Scientist: The target is a GIY-YIG domain-containing protein from Brachyspira: MEDNKSYYVYIILCETDSYYTGITNDLINRFNKHAKGRGANYTKFRKPLRYLSAWKVENVNIALSVEHYIKSVDKKIKTMFIENKRLLKSYYIKEMKNKKKDFNINISIKSLSKKDIEYINNSVYNNTI

The starting binder is an antibody Fv: VH: QVQLQESGPGLVKPSETLSLTCTVSGFVVRGYLLHWVRQAPGKGLEWLGVISGKGRTGYNTPFTSRLTISVDTSKNQFSLKLSSVTAADTAVYYCARLELLAIAHWGQGTLVTVSS VL: EIVLTQSPDFQSVTPKEKVTITCRASQSISTDLHWYQQKPDQSPKLLIKHADTLASGIPSRFSGSGSGTDFTLTINSLEAEDAATYYCQQHKGGPATFGQGTKLEIK

Structure prediction before any mutation:
């Protein structure tokens, strides 16, 4: 399922009805780290419930840049990207062009399908209350 | 596809405990935020509380001493208990599921009457 | 606690008219405001999420706007089936809260 050369930018739903954005090369392992309180300070106090969306990107530098962009937009825009995953690339490129006139637009950002997300969510460890 | 269905006694005596179960289909409760809302006859909607599939709860302030919301992931259900009920607790009770920060899926509701 | 105050409490309207309902929050909730429709003897139904985004399957005659503390639900060219009670709701600050409701009746 996972390509070790692949990088992902993801959004998870956390307790207290909030989103968390991160990057990883292993979506299943990263979710398990968040669930055990080892993923990030944010998810230590708000446990992850499930992946909402993820995008495969070509390298870690693109992953970090896209993550920063997603973190900079409000919940409404994050929700739009979750619902219309193809919009992320176009919005990201537009933002980067505003910051750099010579930004290279030939980049790969490919969303995971609903079935892929469902498979990953079914595969992650479930912490019973 | 996503469905929620409330069940429980329709009549509860004063001072007793109101107990309802929400049975769901089309999703697994462990990944979601799950709500209870009620509506007294002729009145508006009143939020009671929320539970995550991991068991974290949040209750509306007037109910913190009487309300317990729980989740049973093995049965794919969540439930509500409201203790020490009075006639003021007579209402239609709804279970509901959050979808992307909005409550998009509602059960059909069940009327609970508190009467002798 | 964030209080949501709707206006008007009720309105009698004629089909094909434009109807505007407002919701005011006691403190800023950004765009985290949602609208629900409830027909008699039915469960609430999500109409608008995040202030201005139509929920799936909702007719385009419904629209929402606003941010911060002042929000509006608009029904453009009202239809008879729109006779219902409308609620705004927020879940940003502490307990979720609903507005008191706005009842629309058709003449």
């Amino acid at each position: 399922m996972e390509d070790n050369k692949s990088y992902y930018v993801y959004i998870i739903l956390c307790e207290t009805d909030s989103y968390y954005t991160g990057i990883t090369n292993d979506l299943i392992n990263r979710f398990n780290k968040h669930a055990k309180g080892r993923g990030a300070n944010y998810t230590k106090f708000r446990k992850p419930l499930r992946y909402l969306s993820a995008w495969k990107v070509e390298n870690v530098n693109i992953a970090l840049s896209v993550e920063h962009y997603i973190k900079s937009v409000d919940k409404k825009i994050k929700t739009m990207f979750i619902e219309n995953k193809r919009l992320l690339k176009s919005y990201y490129i537009k933002e980067m062009k505003n910051k750099k006139k010579d930004f290279n637009i030939n980049i790969s950002i490919k969303s995971l399908s609903k079935k892929d997300i469902e498979y990953i969510n079914n595969s992650v460890y479930n912490n019973t209350i | 596809q996503v469905q929620l269905q409330e069940s429980g006694p329709g009549l509860v005596k004063p001072s007793e405990t109101l107990s309802l179960t929400c049975t769901v289909s089309g999703f697994v409760v462990r990944g979601y935020l799950l709500h209870w809302v009620r509506q007294a006859p002729g009145k508006g909607l009143e939020w009671l509380g929320v539970i995550s599939g991991k068991g974290r709860t949040g209750y509306n302030t007037p109910f913190t001493s009487r309300l317990t919301i729980s989740v049973d992931t093995s049965k794919n259900q969540f439930s509500l208990k409201l203790s020490s009920v009075t006639a003021a607790d007579t209402a239609v009770y709804y279970c509901a599921r959050l979808e992307l920060l909005a409550i998009a899926h509602w059960g059909q509701g069940t009327l609970v009457t508190v009467s002798s | 606690e964030i209080v949501l105050t709707q206006s008007p409490d009720f309105q009698s309207v004629t089909p094909k008219e434009k109807v505007t309902i407002t919701c005011r929050a006691s403190q800023s909730i950004s765009t985290d405001l949602h609208w629900y429709q409830q027909k008699p003897d039915q469960s609430p139904k999500l109409l608008i999420k995040h202030a201005d985004t139509l929920a799936s399957g909702i007719p385009s005659r419904f629209s929402g706007s606003g941010s911060g503390t002042d929000f509006t639900l608009t029904i453009n060219s009202l239809e008879a089936e729109d006779a219902a009670t409308y609620y705004c709701q927020q879940h940003k600050g502490g307990p979720a809260t609903f507005g008191q409701g706005t009842k629309l009746e058709i003449k």

Numbering runs sequentially along each chain. What does the site look like?

Colleague: Heavy-chain CDR-H1 and CDR-H2 meet target E15, L49 and R50. CDR-H3 covers target D17 and reaches a patch formed by target L52, T79, I82 and E83. The light chain makes salt bridges to target K75, K76 and E83. Every structure and binding effect here is computed, not measured.

Scientist: The first round pairs heavy-chain K54V and L98S. The lysine rests on target L49, the leucine on target D17. Would you expect these edits to loosen the binder's hold?

Colleague: No, the predicted hold is about the same, so the parent sequence, our best so far, stays. The valine touches target E15, K47 and L49, and heavy-chain R30 gains a hydrogen bond to the target L49 backbone. The serine loses target D17, so a gain and a loss may cancel.

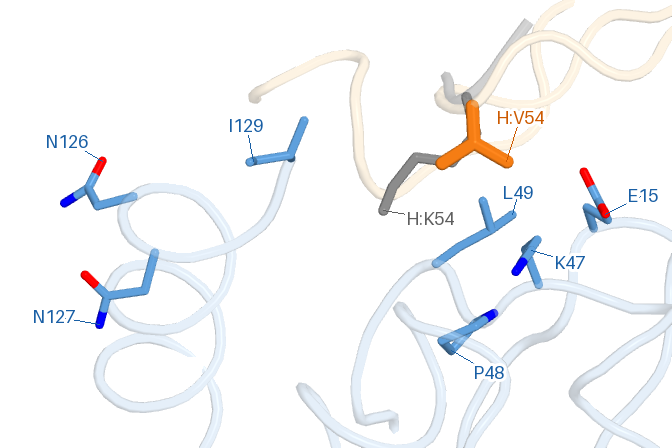
Heavy-chain K54V near target E15, K47 and L49, with the old side chain gray, the new one orange and target residues blue. Only one of the repeated predictions is pictured each time, with dashes for its possible hydrogen bonds; the text counts only contacts that most of the models share.

Scientist: Heavy-chain L101 lies against target D17, Y19 and K75. How would L101W change engagement?

Colleague: It leaves modelled engagement roughly unchanged and isn't kept. Tryptophan hydrogen-bonds to target D17 and still touches K75 but gives up Y19, perhaps an even trade.

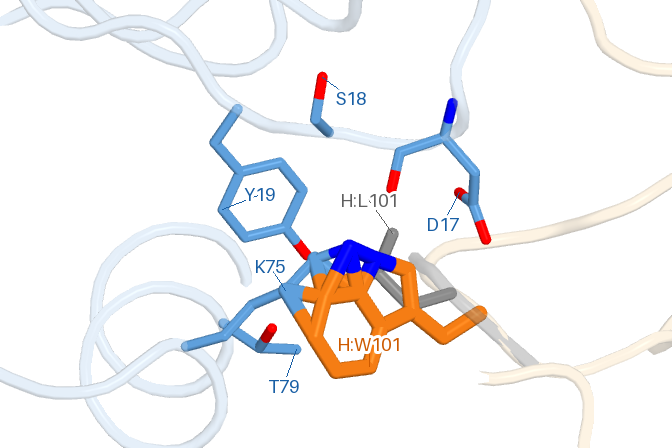
Heavy-chain L101W beside target D17, Y19 and K75.

Scientist: Heavy-chain G55 grazes target E15, while heavy-chain R56 touches target E15 and T16 and hydrogen-bonds to the F45 backbone. Does binding survive G55V with R56V intact?

Colleague: No, predicted binding weakens, and both are dropped. Neither valine makes steady contact, and heavy-chain G31 and K54 lose contacts too. Valine's side chain cannot replace arginine's hydrogen bond, though losing the glycine may also matter.

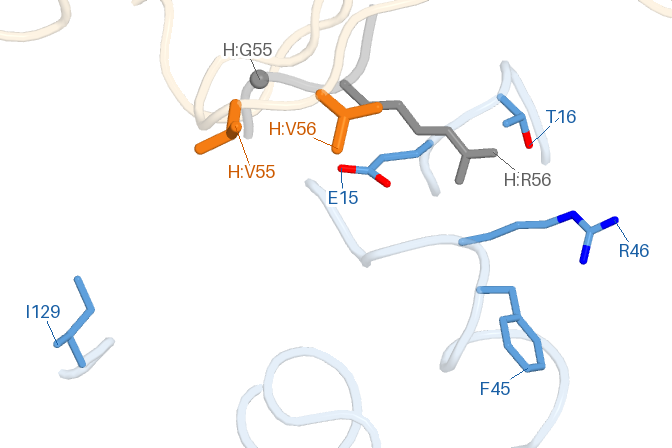
Heavy-chain G55V and R56V with target E15, T16 and F45.

Scientist: The backbone of heavy-chain G31 hydrogen-bonds to target R50. Is G31S harmful or helpful to the complex?

Colleague: Neither; it is predicted to be roughly neutral, so glycine stays. Serine adds some packing against target R50 and preserves the bond, which presumably needs no particular side chain.

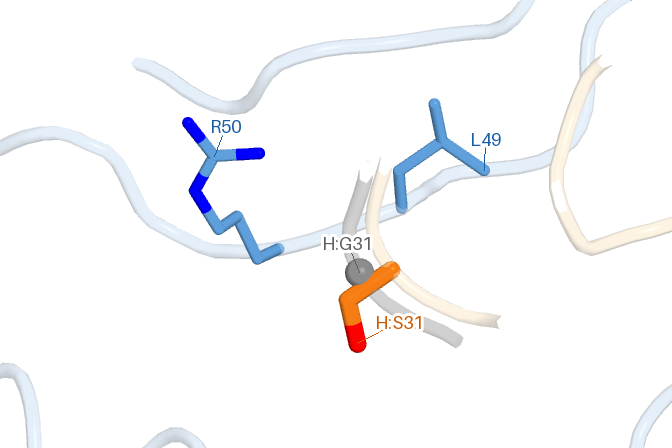
Heavy-chain G31S beside target L49 and R50.

Scientist: Heavy-chain G53 just brushes target L49, and heavy-chain L100 nestles among target L52, T79, I82 and E83. Would you expect G53P with L100Y to loosen the hold?

Colleague: Yes, the predicted hold is far looser, and the pair is discarded. The binder cannot be placed reliably, so there are no contacts to interpret. Proline might distort CDR-H2, or tyrosine might crowd the leucine's patch.

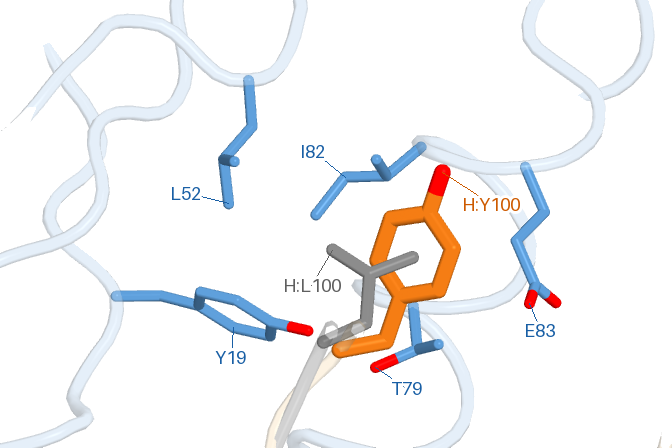
Heavy-chain L100Y with target L52, T79, I82 and E83.

Scientist: This round combines heavy-chain K54I, where lysine touches target L49, with light-chain G94K, where glycine has no stable contact. How would they change engagement?

Colleague: They strengthen predicted engagement, and both enter the parent sequence. Isoleucine lies against target E15, K47 and L49, and heavy-chain R30 bonds to the target L49 backbone, as with valine earlier. A branched hydrophobic residue plausibly suits that leucine and the carbon stretches of its charged neighbours. Light-chain K94 finds no steady partner, but its contribution can't be separated out.

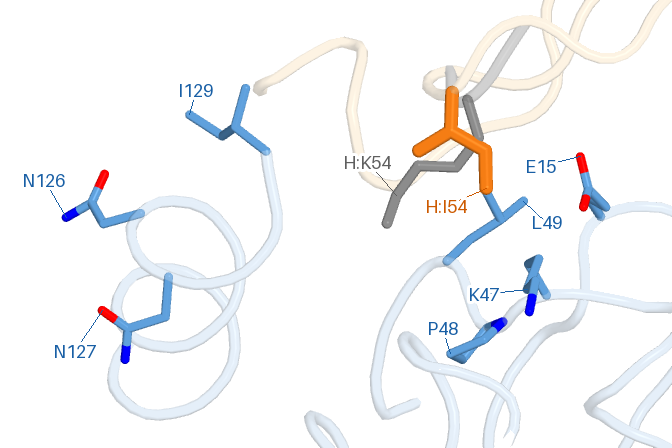
Heavy-chain K54I among target E15, K47 and L49.

Scientist: Heavy-chain R30 now touches target Y125 and hydrogen-bonds to target T128 and the L49 backbone. Light-chain H91 bonds to target D17. Does binding survive heavy-chain R30I with light-chain H91Y intact?

Colleague: No, computed binding weakens sharply, so neither is kept. Isoleucine rests on target Y125 and I129, and tyrosine only skims target K75. The lost hydrogen bonds are a likely cause, at either position or both.

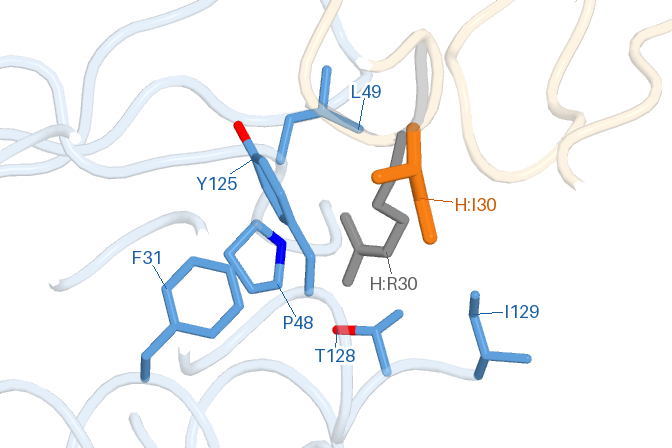
Heavy-chain R30I near target L49, Y125, T128 and I129.

Scientist: Heavy-chain R56 contacts target E15 and the F45 backbone, and light-chain H50 sits against target K76 and T79. Is heavy-chain R56M with light-chain H50D harmful or helpful?

Colleague: Very harmful in the prediction, with no dependable bound arrangement, so the parent sequence stands. Methionine lacks arginine's hydrogen-bond donors, and aspartate may replace histidine's packing poorly despite the nearby lysine. Either could be responsible.

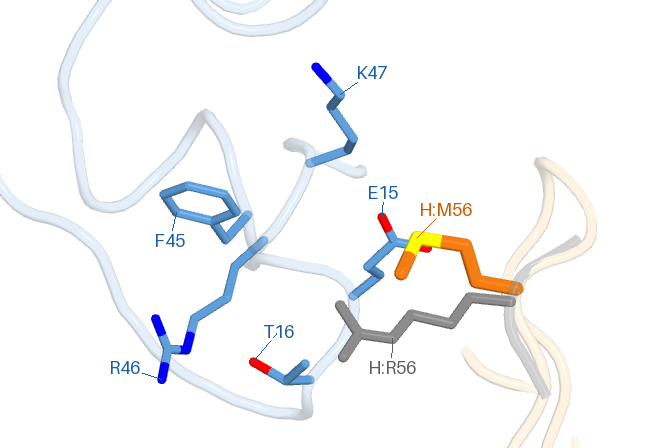
Heavy-chain R56M, overlaid on the parent sequence's pose, near target E15 and F45.

Scientist: Heavy-chain E99 hardly reaches target R50, and light-chain G93 has no lasting contact. Would you expect heavy-chain E99D with light-chain G93S to loosen the hold?

Colleague: No, they tighten the modelled hold, and both are carried forward. Neither new residue touches the target steadily, so the contacts don't explain the gain.

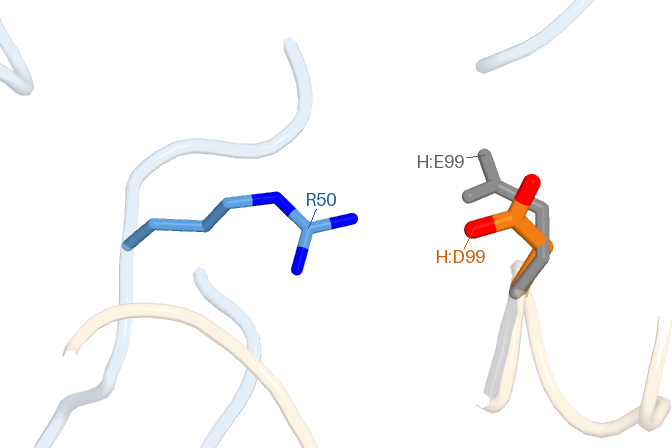
Heavy-chain E99D with target R50.

Scientist: How would heavy-chain G53F alone change engagement, given that the glycine only grazes target L49?

Colleague: It greatly weakens predicted engagement and is rejected. The ring packs against target L49, but heavy-chain R30 and S52 lose their contacts with that residue, and heavy-chain V28 leaves target Y125. The light chain gains contacts, yet bulk here seems to displace more useful neighbours.

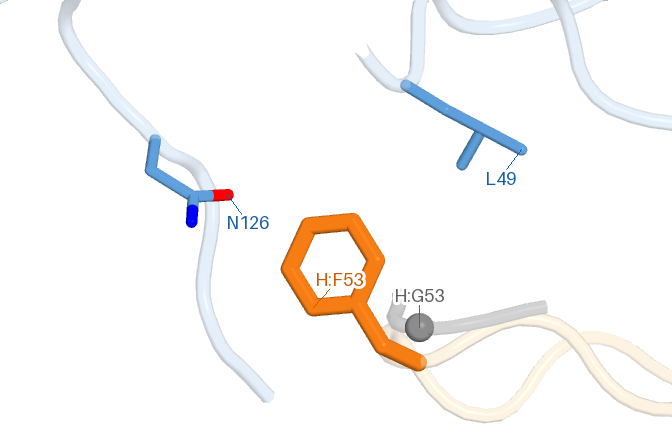
Heavy-chain G53F beside target L49 and N126.

Scientist: Heavy-chain L101 still touches target D17, Y19 and K75. Does binding survive L101S intact?

Colleague: Yes, and predicted binding improves, so serine joins the parent sequence. It hydrogen-bonds to both target D17 and K75, while the heavy-chain R56 backbone gains a bond to target E15. A small hydroxyl probably suits this charged pair better than leucine or tryptophan, which bonds only to the aspartate.

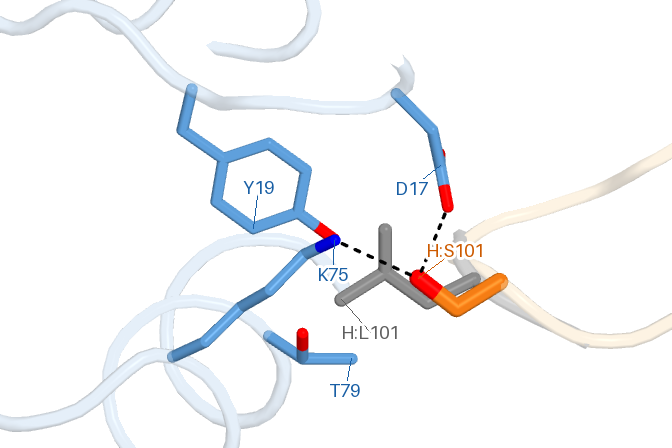
Heavy-chain L101S near target D17, Y19 and K75.

Scientist: Heavy-chain G55 lightly touches target E15, as light-chain T31 does target K76. Is heavy-chain G55K with light-chain T31S harmful or helpful?

Colleague: Harmful, by the prediction, and neither stays. Serine still skims target K76, lysine makes no stable contact, and heavy-chain R56 loses its backbone bond to target E15. The loop may need glycine's flexibility, although both replacements of it come with another edit.

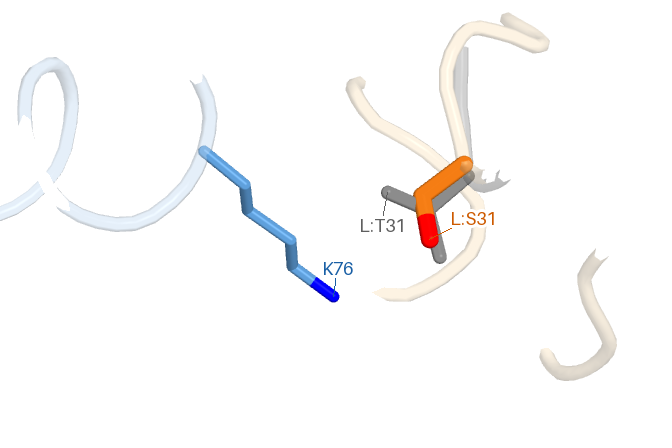
Light-chain T31S beside target K76.

Scientist: Heavy-chain L100 fits against target L52, T79, I82 and E83. Would you expect L100E to loosen the hold?

Colleague: Yes, the computed hold loosens drastically, so leucine stays. No trustworthy placement emerges. Glutamate would bring a charge against hydrophobic side chains and close to target E83, which probably repels it.

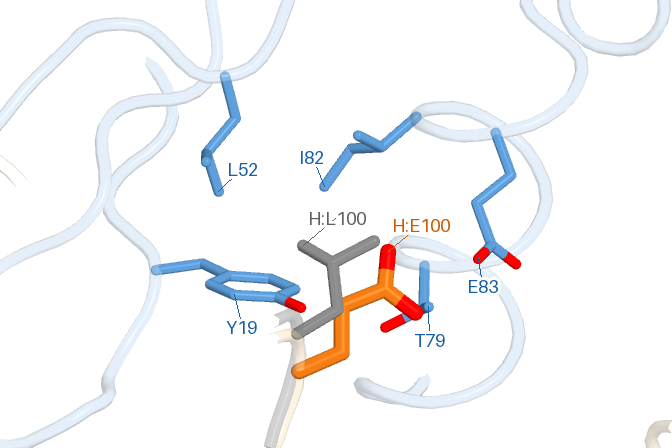
Heavy-chain L100E, overlaid on the parent sequence's pose, among target L52, T79, I82 and E83.

Scientist: Heavy-chain S52 hydrogen-bonds to target E15 and touches L49, while light-chain T31 brushes target K76. How would heavy-chain S52R with light-chain T31N change engagement?

Colleague: They weaken modelled engagement severely and are set aside. The new arginine bonds to the target E15 backbone and the asparagine to target D74. Heavy-chain R56 trades its bonds to target E15 and F45 for a salt bridge with E15, and heavy-chain S101 loses its bond to target D17. The larger residue at heavy-chain 52 may upset that network.

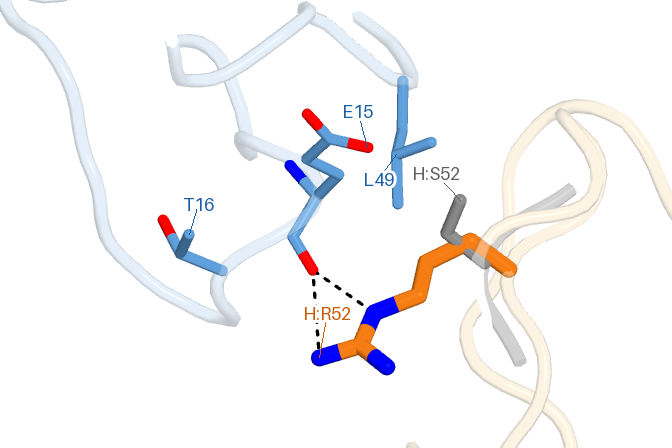
Heavy-chain S52R with target E15, T16 and L49.

Scientist: Heavy-chain R56 bonds to target E15 and F45, and light-chain D52 forms a salt bridge with target K76. Does binding survive heavy-chain R56Y with light-chain D52E intact?

Colleague: No, it is predicted to be much weaker, and the parent sequence stands. Glutamate preserves the salt bridge, whereas tyrosine touches target E15 without either hydrogen bond. That points toward the lost arginine without isolating it.

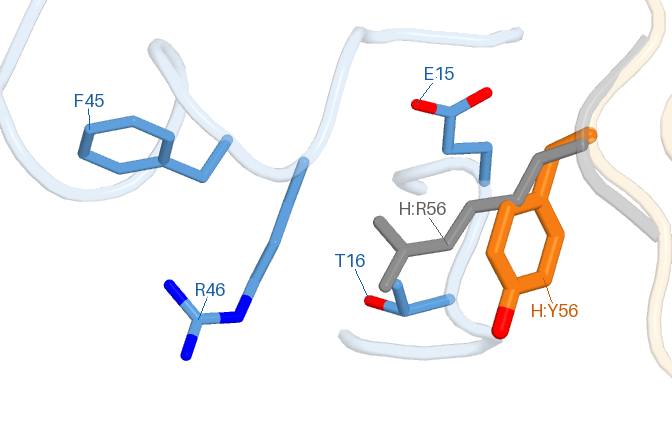
Heavy-chain R56Y near target E15, T16 and F45.

Scientist: Heavy-chain R30 bonds to target T128 and the P48 and L49 backbones, and leans on target Y125. Heavy-chain G53 grazes target L49. Is R30Y with G53L harmful or helpful?

Colleague: The pair is predicted to be very harmful and is dropped. With no reliable placement, I can only infer that tyrosine cannot reproduce arginine's bonds, or that leucine crowds the loop as phenylalanine seems to.

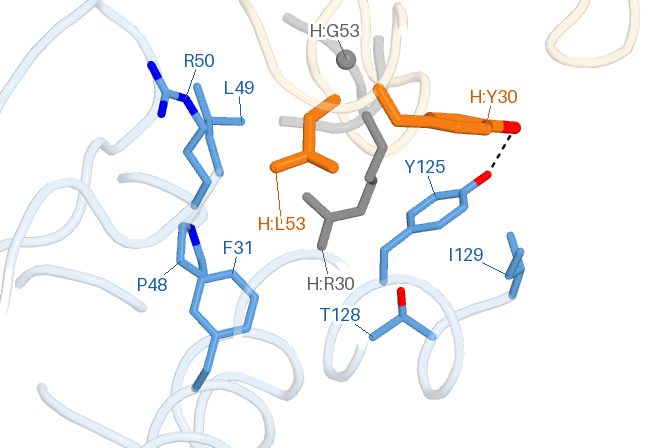
Heavy-chain R30Y and G53L with target P48, L49, Y125 and T128.

Scientist: Which design comes out best overall?

Colleague: The one carrying heavy-chain K54I, E99D and L101S with light-chain G93S and G94K. Its interface is confidently modelled, and its predicted binding is far better than the start's: VH: QVQLQESGPGLVKPSETLSLTCTVSGFVVRGYLLHWVRQAPGKGLEWLGVISGIGRTGYNTPFTSRLTISVDTSKNQFSLKLSSVTAADTAVYYCARLDLSAIAHWGQGTLVTVSS VL: EIVLTQSPDFQSVTPKEKVTITCRASQSISTDLHWYQQKPDQSPKLLIKHADTLASGIPSRFSGSGSGTDFTLTINSLEAEDAATYYCQQHKSKPATFGQGTKLEIK

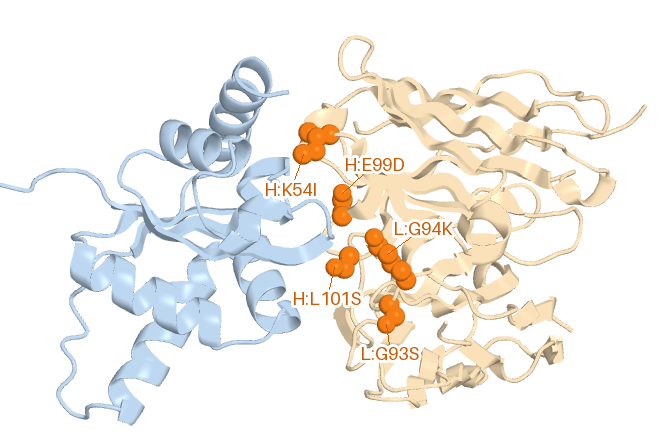
The whole final complex, with the target pale blue, the binder pale orange and side chains that differ from the start as orange spheres.

Scientist: So what does this target want from a binder?

Colleague: The clearest predictions come from single edits. They favor hydrophobic leucine over an acid at heavy-chain 100, against target L52 and I82, and a small hydrogen-bonding serine at heavy-chain 101, by target D17 and K75. They also favor glycine at heavy-chain 53, apparently to leave room around target L49.

Paired edits, less conclusively, favor arginines at heavy-chain 30 and 56 to bond with the target's backbone, a small polar residue at heavy-chain 52, a branched hydrophobic one at 54 and glycine at 55. Light-chain K49 and D52 complement the charges of target E83 and K76, with light-chain H50 packing alongside.

The predictions argue against negative charge in the hydrophobic patch, bulk at the small CDR-H2 positions, and giving up the arginines' hydrogen bonds for packing alone.